Engineer: The target is the damage-inducible protein DinB from Flavobacteriaceae: MVEYRRATVELKNITSNLNEDEFSKIRDLKTIDPDCKSILTVVNHCIQCGYTYANYIDALTKDSTWLEYDKTNTNPLLAIEELDKMLDYTESILEKISHFTDKELQQFQIKVRWQVTYDVEQLLEHAIVHVLRHRLQIENFLKD

The starting antibody Fv, with heavy (HC) and light (LC) chains each numbered sequentially, is: VH: QITLKESGPTLVKPTQTLTLTCTFSGFSLSTSARRLSWIRQPPGKALEWLASIYSEDEKYYNPSLKSRLTVTKDTSKNQVVLTMTNMDPVDTATYYCARVQMLAFLYWGQGTLVTVSS VL: DIQMTQSPSSLSTSVGDRVTITCRASQDIYDRLAWYQQKPGKAPKLLIYDATNLESGVASRFSGSGSGTDFTFTISSLQPEDVATYFCQQHILYTYTFGQGTKLEIK

Computed backbone of the complex, before any changes:
């Protein structure tokens, strides 16, 4: 969680001075991926994927609840707050499993919808790399 | 489940500096135990948010009180510390620490009454 | 900065009645509103966050609605244990402002 939250704070920092128009501006007209066209859509994609990763981990518990992220706000700065909410959700799930040993955590197998199998640590590492990749994408948008 | 406990002086003289400590107890020293806010409530009056600390690099202050407030974290003791300068009788209140969760205050300490008088 | 105004300031009603408390923000806060219950001598208890989301373990008779500047908190059927002061609180952009509270009593 420390590295996940640090990666997210770095993302928040590079976007901290942007106004609503800069968030919503279409910056990559060449991509077919709707999640990669603007800073706002990239941030919302990070949030949505973060909930998905946390939900897969939560599915290891008997009291799991699948929480779906809904991209519904009209102020892009609220998307930044939603990153904090997603991290809080992830932390609450990790607290539910915090009594397991590293060996026990490595034995859990999480098969995700894109046909990869992770243990808990691998899925969290994937989540961190995902944020870092999209931070680079946003940094490239801002160089223009 | 985490438990929050406020500690510090219950009586402070006008112009003095108040220092309050919030101590966490729980299963681990996870990052969730580090996201804390300070809120006060004068007797019979509304709650007033003072400050929040998410990390040493991410702190938020009530703009009307910002010049008087400092929030810090003591990572070695699992504690968050609030400092409020130039205390006045109008600052008499119950002071709470609370954990930020989903951008709201989910877990609260029991509170500590601080009286400011001569 | 953002002012929160609750109405009414106090309310006296009977067990089983529907209770409605309103909260108005001085500017658009979208859905960034929480509702708290506070009993005498106790810390507040979070009931609702993001205007409509019921916190885990909170009774289903409590609900919230609204967005923008006008928000409503409802108790569908008042119970004796619901005697308390209720507060709204905005939580937009890492700042927090509380309403003045509504004291709820049973006749």
């Amino acid at each position: 969680m420390v590295e996940y939250r640090r990666a997210t704070v770095e993302l928040k920092n590079i976007t901290s001075n942007l106004n609503e128009d800069e968030f919503s501006k279409i910056r990559d007209l060449k991509t077919i991926d709707p999640d990669c066209k603007s800073i706002l859509t990239v941030v919302n994609h990070c949030i949505q994927c973060g909930y998905t990763y946390a939900n897969y981990i939560d599915a290891l518990t008997k009291d799991s609840t699948w929480l779906e992220y809904d991209k519904t706000n009209t102020n892009p700065l609220l998307a930044i707050e939603e990153l904090d909410k997603m991290l809080d959700y992830t932390e609450s799930i990790l607290e539910k499993i915090s009594h397991f040993t590293d060996k026990e955590l490595q034995q859990f197998q999480i098969k995700v919808r894109w046909q990869v199998t992770y243990d808990v640590e691998q899925l969290l590492e994937h989540a961190i790399v995902h944020v870092l990749r999209h931070r680079l994408q946003i940094e490239n948008f801002l160089k223009d | 489940q985490i438990t929050l406990k406020e500690s510090g002086p219950t009586l402070v003289k006008p112009t003095q500096t108040l220092t309050l400590t919030c101590t966490f107890s729980g299963f681990s020293l996870s990052t969730s135990a580090r996201r804390l806010s300070w809120i006060r409530q004068p007797p019979g009056k509304a709650l007033e948010w003072l400050a929040s600390i998410y990390s040493e690099d991410e702190k938020y202050y009530n703009p009307s009180l910002k010049s008087r407030l400092t929030v810090t974290k003591d990572t070695s003791k699992n504690q968050v510390v609030l400092t409020m300068t130039n205390m006045d009788p109008v600052d008499t209140a119950t002071y709470y620490c609370a954990r930020v969760q989903m951008l709201a205050f989910l877990y609260w300490g029991q509170g500590t009454l601080v009286t400011v008088s001569s | 900065d953002i002012q929160m105004t609750q109405s009414p300031s106090s309310l006296s009603t009977s067990v089983g009645d529907r209770v409605t408390i309103t909260c108005r923000a001085s500017q658009d806060i979208y859905d960034r509103l929480a509702w708290y219950q506070q009993k005498p001598g106790k810390a507040p208890k979070l009931l609702i966050y993001d205007a409509t989301n019921l916190e885990s373990g909170v009774a289903s008779r409590f609900s919230g609605s609204g967005s923008g500047t006008d928000f409503t908190f409802t108790i569908s059927s008042l119970q004796p244990e619901d005697v308390a002061t209720y507060f709204c609180q905005q939580h937009i952009l890492y700042t927090y402002t509380f309403g003045q509270g509504t004291k709820l009593e049973i006749k």

Analyst: However plausible, the structures and binding effects here are all predictions, not measurements.

Engineer: Classify HC Q101W/L103G as affinity-enhancing, affinity-reducing or neutral.

Analyst: Affinity-enhancing, by prediction, so it becomes the incumbent. In CDR-H3, W101 still rests on target D88 but lacks glutamine's hydrogen bond to that residue's backbone. G103 gives up leucine's packing on target E81 and K85. Elsewhere, LC D31 and D50 gain salt bridges to target K71, while LC Y30 stops packing on target N75. The new bridges may help, but neither mutation can be credited separately.

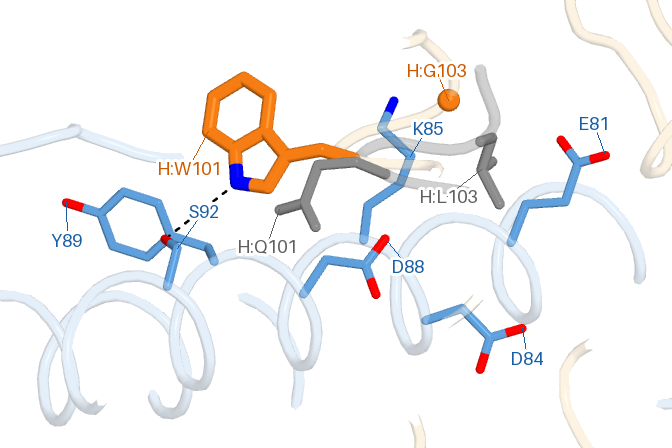
HC Q101W/L103G near target E81, K85 and D88, with old side chains gray, new ones orange and target residues blue. Here and below, any dashes link polar atoms that lie close in one sampled model; a bond that most other predictions lack is treated as absent in the text.

Engineer: Does LC Y49M/D50W bind more tightly or more loosely than the incumbent?

Analyst: Far more loosely, the predictions say, with no reliable binding orientation. Framework residue Y49 only grazes target L67, but D50 in CDR-L2 pairs with target K71 and K85. Putting a bulky, neutral ring in place of that acid is the likelier problem.

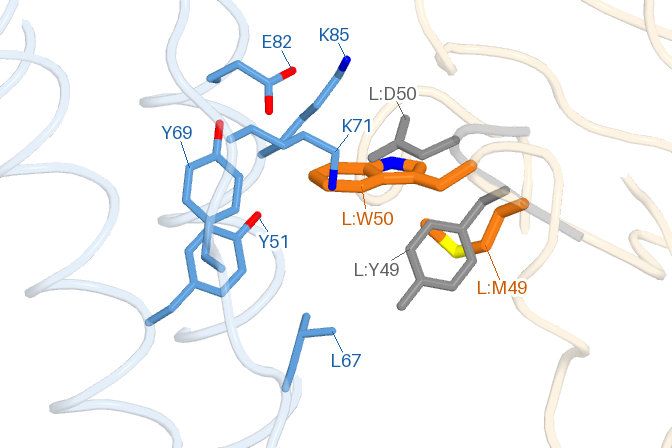
LC Y49M/D50W near target L67, K71 and K85.

Engineer: Would HC R34A with LC R32E bind less well?

Analyst: No, it is expected to bind about as well, and the incumbent stays. In CDR-H1, A34 trades a salt bridge with target E95 for a backbone hydrogen bond to target E91. In CDR-L1, R32 pairs with target E81 and E82 but sits near the positive target K85. LC E32 reverses this, pairing with K85 while facing the negative E82. This mixed patch seems to accommodate either charge.

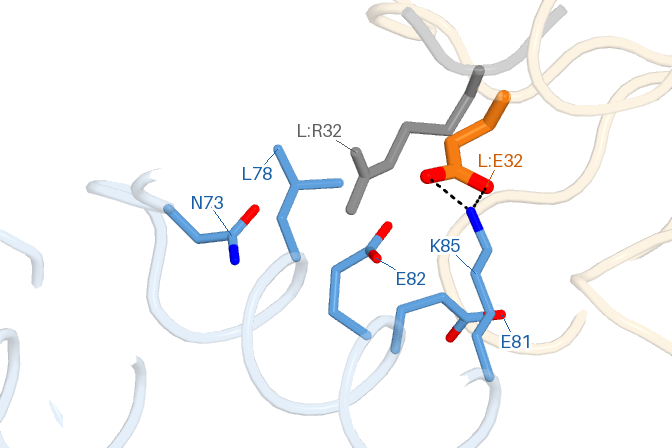
LC R32E near target E81, E82 and K85.

Engineer: How would you classify LC R32N alone?

Analyst: Strongly affinity-reducing, as modelled. Asparagine hydrogen-bonds to target K85 but loses arginine's salt bridges and its contacts with target L78. New packing of HC M102 on target Y89 doesn't compensate. I infer that LC position 32 needs an ion pair.

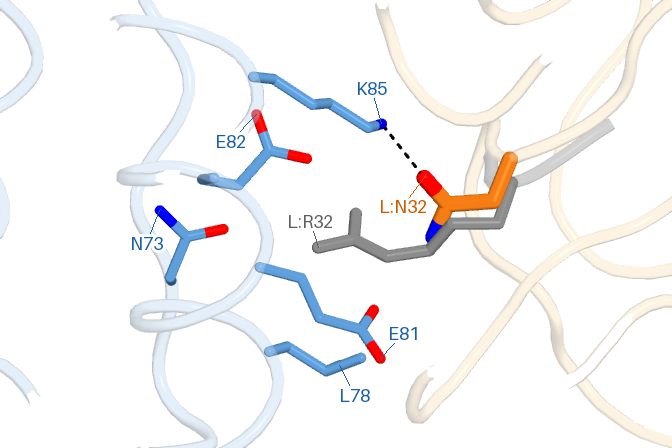
LC R32N near target L78, E81, E82 and K85.

Engineer: Is binding tighter or looser for HC A33G/W101Q/M102F with LC D31N?

Analyst: Much looser in the prediction, which finds no convincing complex. In the incumbent, HC A33 touches target R5, HC W101 covers target D88, HC M102 lies against target Y51 and K85, and LC D31 pairs with target K71. A rigid phenylalanine may fit poorly where flexible methionine sits, but the effects can't be separated.

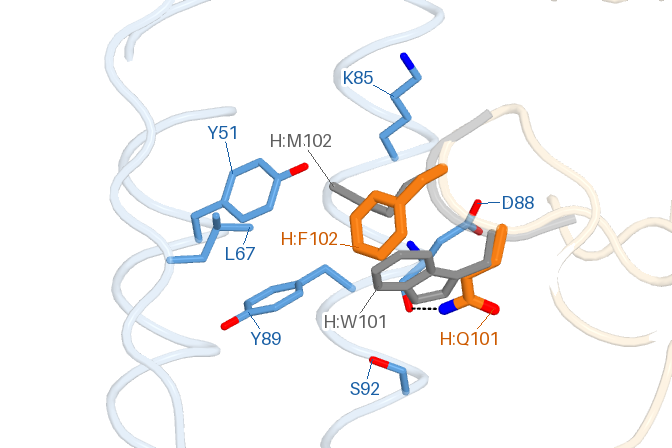
HC W101Q/M102F near target Y51, K85 and D88.

Engineer: Would HC S32Y/A33Y/M102I with LC L93H bind less well than the incumbent?

Analyst: Yes, it is predicted to bind far less well, and its placement is uncertain. The mutations reach HC S32, which hydrogen-bonds to target E91, the packing residues HC A33 and M102, and LC L93, which sits on target L77 and L78. With so many shapes altered, no single one can be blamed.

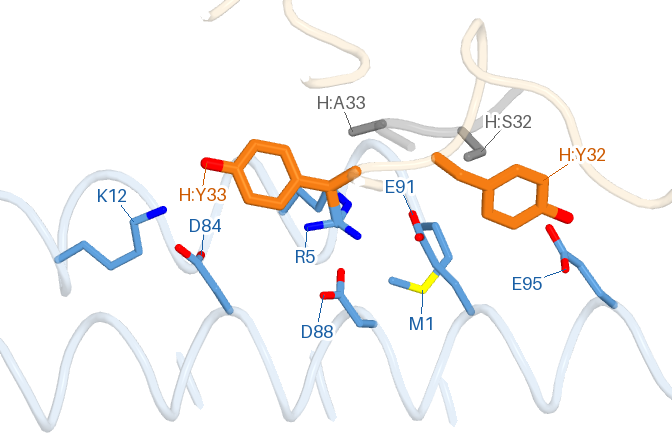
HC S32Y/A33Y near target R5, D88 and E91.

Engineer: Is HC R34K enhancing, reducing or neutral for affinity?

Analyst: Neutral, as computed, so it isn't kept. Arginine lies along target E91 and E95 and forms a salt bridge with the latter, whereas lysine holds no lasting contact. That bridge apparently contributes little.

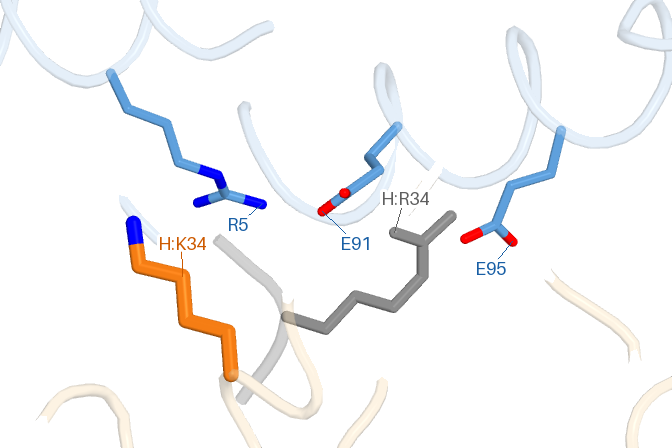
HC R34K near target E91 and E95.

Engineer: Does HC R34P/V100N with LC R32S/L93K bind more tightly or more loosely?

Analyst: Far more loosely, by prediction, with no dependable bound structure. LC R32S removes the charge that pairs with target E81 and E82, and LC L93K puts a charge beside target L77 and L78. HC V100 only skims target D88, while HC P34 might distort its loop. Any of these could contribute.

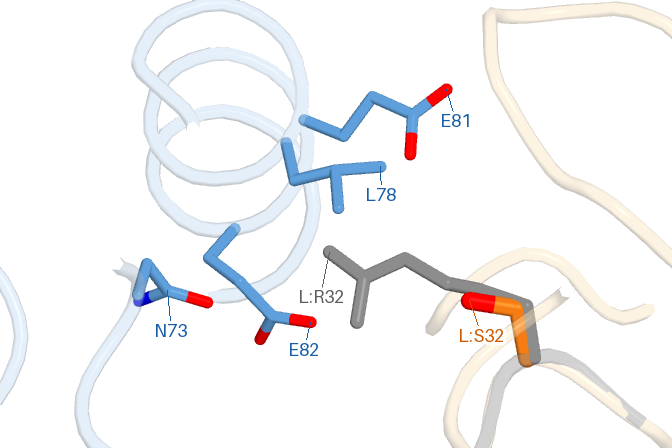
LC R32S laid onto the incumbent's pose, near target L78, E81 and E82.

Engineer: Would LC L93P bind less well?

Analyst: No, it is predicted to bind better, and it becomes the incumbent. In CDR-L3, leucine contacts target L77 and L78 and makes a backbone hydrogen bond to target E81, whereas proline simply packs against E81. HC M102 gains contact with target Y89, but LC I92 loses target L78, and LC Y94 loses its hold on target E81 and D84. The contacts don't explain the gain, though proline may usefully stiffen the loop.

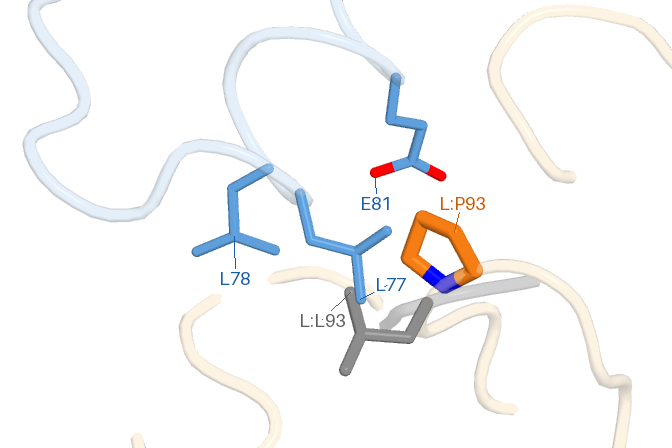
LC L93P near target L77, L78 and E81.

Engineer: Classify the HC A33H/W101K mutant.

Analyst: Strongly affinity-reducing in the prediction, with no settled orientation. HC A33 now nestles against target M1 and R5, its backbone hydrogen-bonding to target R5 and E91. Histidine may upset that fit, or lysine may poorly replace the broad ring over target D88, despite its complementary charge.

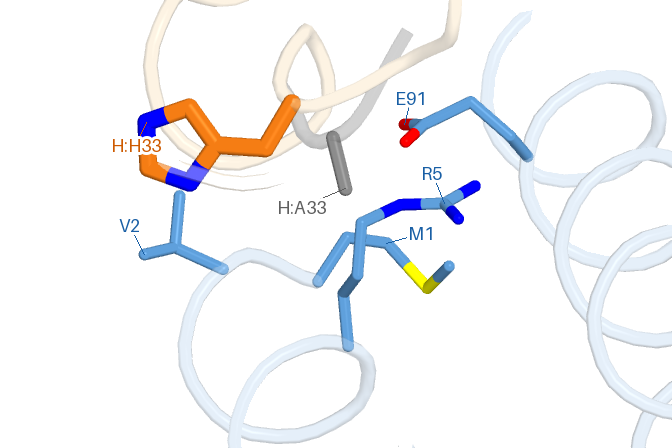
HC A33H laid onto the incumbent's pose, near target M1, R5 and E91.

Engineer: Does LC D50K tighten or loosen binding?

Analyst: It loosens predicted binding greatly, leaving no trustworthy complex. The aspartate pairs with target K85, and lysine would turn that attraction into repulsion. Together with the mutant containing LC D50W, this suggests an acid belongs here.

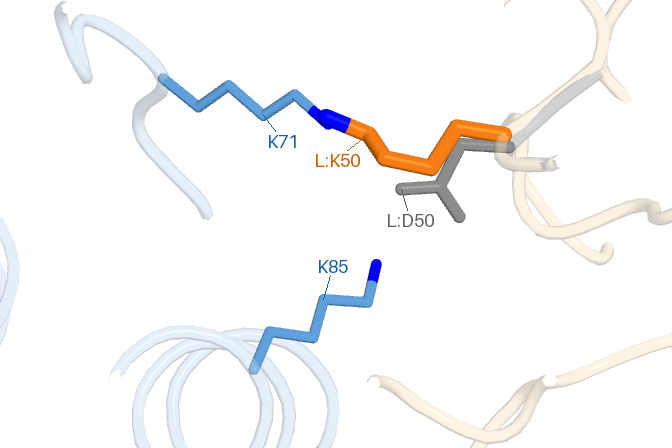
LC D50K laid onto the incumbent's pose, near target K71 and K85.

Engineer: Would HC S32D/R34S with LC H91W/Y94V bind less well?

Analyst: Yes, less well, as modelled. Neither new HC residue keeps a steady contact, and HC R34's salt bridges to target E91 and E95 disappear. LC W91 packs against target E81 and K85 but loses histidine's hydrogen bond to E81, while LC position 94 remains marginal. The binder shifts, pulling HC A33 off target M1 and R5, and new bridges from HC R35 and R99 to target D84 and E91 don't make up the difference.

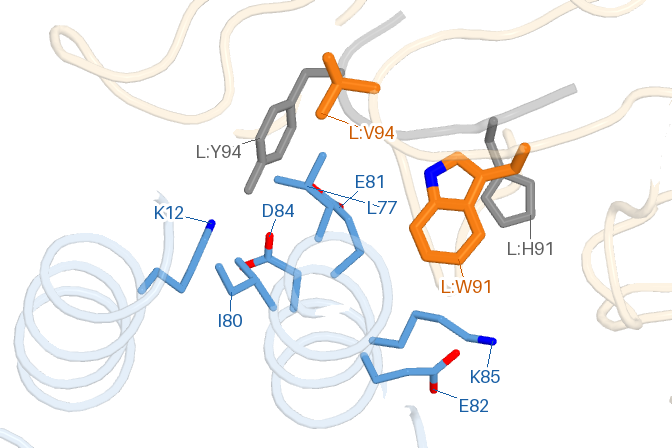
LC H91W/Y94V near target E81, D84 and K85.

Engineer: Which class does HC R35T fall into?

Analyst: Strongly affinity-reducing, by computation, with no credible docking. This CDR-H1 arginine lies against target R5 and D84 and forms a salt bridge with target D88. Threonine lacks both its reach and its charge, which seem to outweigh any repulsion from target R5.

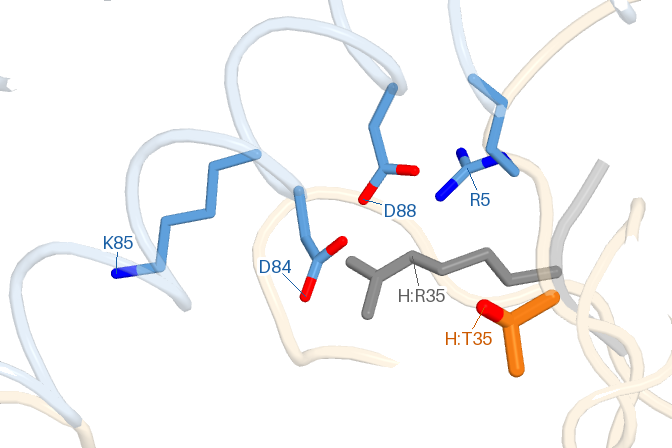
HC R35T laid onto the incumbent's pose, near target R5, D84 and D88.

Engineer: Does HC A33N bind more tightly or more loosely?

Analyst: Far more loosely, the prediction says, and it can't be placed reliably. Asparagine's polar amide may find no good partner beside target M1 and R5, or may disturb the backbone hydrogen bonds that alanine makes.

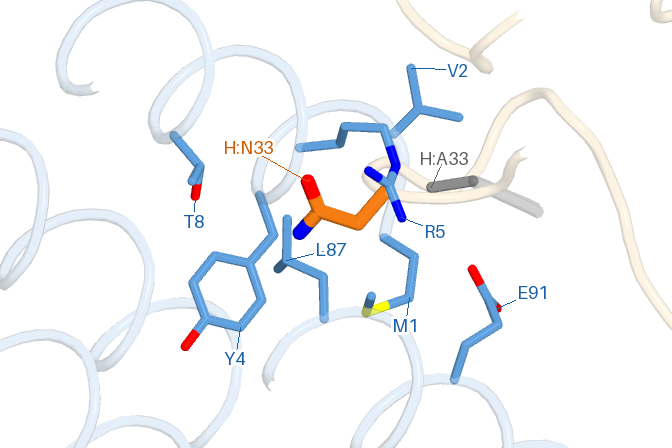
HC A33N laid onto the incumbent's pose, near target M1, R5 and E91.

Engineer: Would HC A33Y/R34V with LC I29V/D31N bind less well?

Analyst: No, it is expected to bind better, and all four mutations enter the incumbent. HC Y33 retains contact with target M1, R5 and E91, extends onto target L87 and D88, and hydrogen-bonds to target D84. The backbones of HC S30 and S32 now bond to target R5, which no longer crowds HC R35. HC V34 and LC N31 give up salt bridges, and LC position 29 has no steady contact either way. Tyrosine's ring and hydroxyl plausibly drive the gain, but it isn't tested alone, and its earlier appearance in a much poorer mutant suggests context matters.

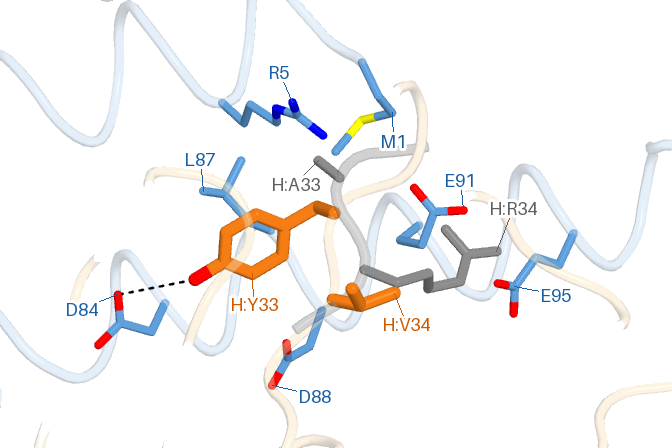
HC A33Y/R34V near target M1, R5, D84, L87 and D88.

Engineer: Classify HC E58D with LC Y30F.

Analyst: Affinity-reducing, as predicted. In CDR-H2, D58 keeps the salt bridge to target K12 and avoids the like charge of target D84. LC F30 still rests on target L78 but, lacking a hydroxyl, loses the hydrogen bond to target N75. HC S30 and S55 also lose contact with target R5, and HC Y33 with target M1. Either mutation could be responsible.

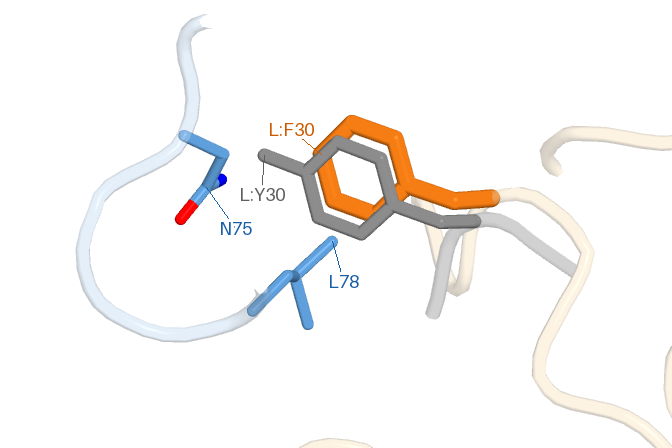
LC Y30F near target N75 and L78.

Engineer: Is HC Y33G with LC H91Q tighter or looser than the incumbent?

Analyst: Much looser, by prediction, with no well-defined complex. Glycine removes the ring that reaches from target R5 to L87, and glutamine may not reproduce histidine's hydrogen bond to target E81. Their shares of the loss are unknown.

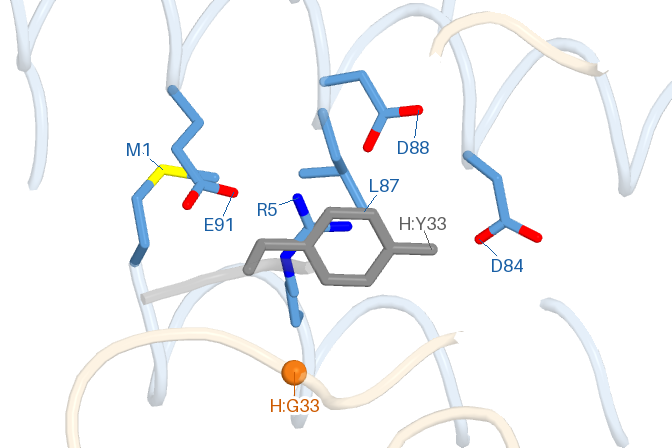
HC Y33G near target R5, D84, L87 and D88.

Engineer: Which design comes out best overall?

Analyst: The incumbent carrying HC A33Y/R34V/Q101W/L103G and LC I29V/D31N/L93P, which has a confidently modelled interface and is predicted to bind far better than the start: VH: QITLKESGPTLVKPTQTLTLTCTFSGFSLSTSYVRLSWIRQPPGKALEWLASIYSEDEKYYNPSLKSRLTVTKDTSKNQVVLTMTNMDPVDTATYYCARVWMGAFLYWGQGTLVTVSS VL: DIQMTQSPSSLSTSVGDRVTITCRASQDVYNRLAWYQQKPGKAPKLLIYDATNLESGVASRFSGSGSGTDFTFTISSLQPEDVATYFCQQHIPYTYTFGQGTKLEIK

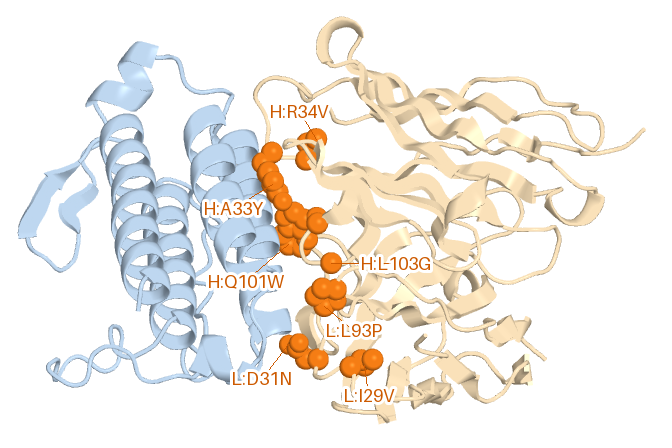
The final complex, with the target pale blue, the binder pale orange and side chains that differ from the start as orange spheres.

Engineer: What does this target want from a binder?

Analyst: The predictions favor matching the charges along the target's helix from E81 to D88. Single mutations make the clearest case: arginine at HC 35 for target D88, an acid at LC 50 for target K85, and a charged residue at LC 32, where arginine pairs with target E81 and E82. They also favor proline over leucine at LC 93, beside target L77 and L78.

Combined mutants, less decisively, support tyrosine at HC 33, tryptophan at HC 101 over target D88 and S92, methionine at HC 102 against target Y51, and glycine at HC 103. They also support keeping LC Y30 and H91, which hydrogen-bond to target N75 and E81 respectively.

The salt bridges from HC 34 and LC 31 look dispensable. The predictions argue against threonine at HC 35, a positive charge at LC 50, small neutral residues at LC 32, and asparagine, or probably glycine, at HC 33.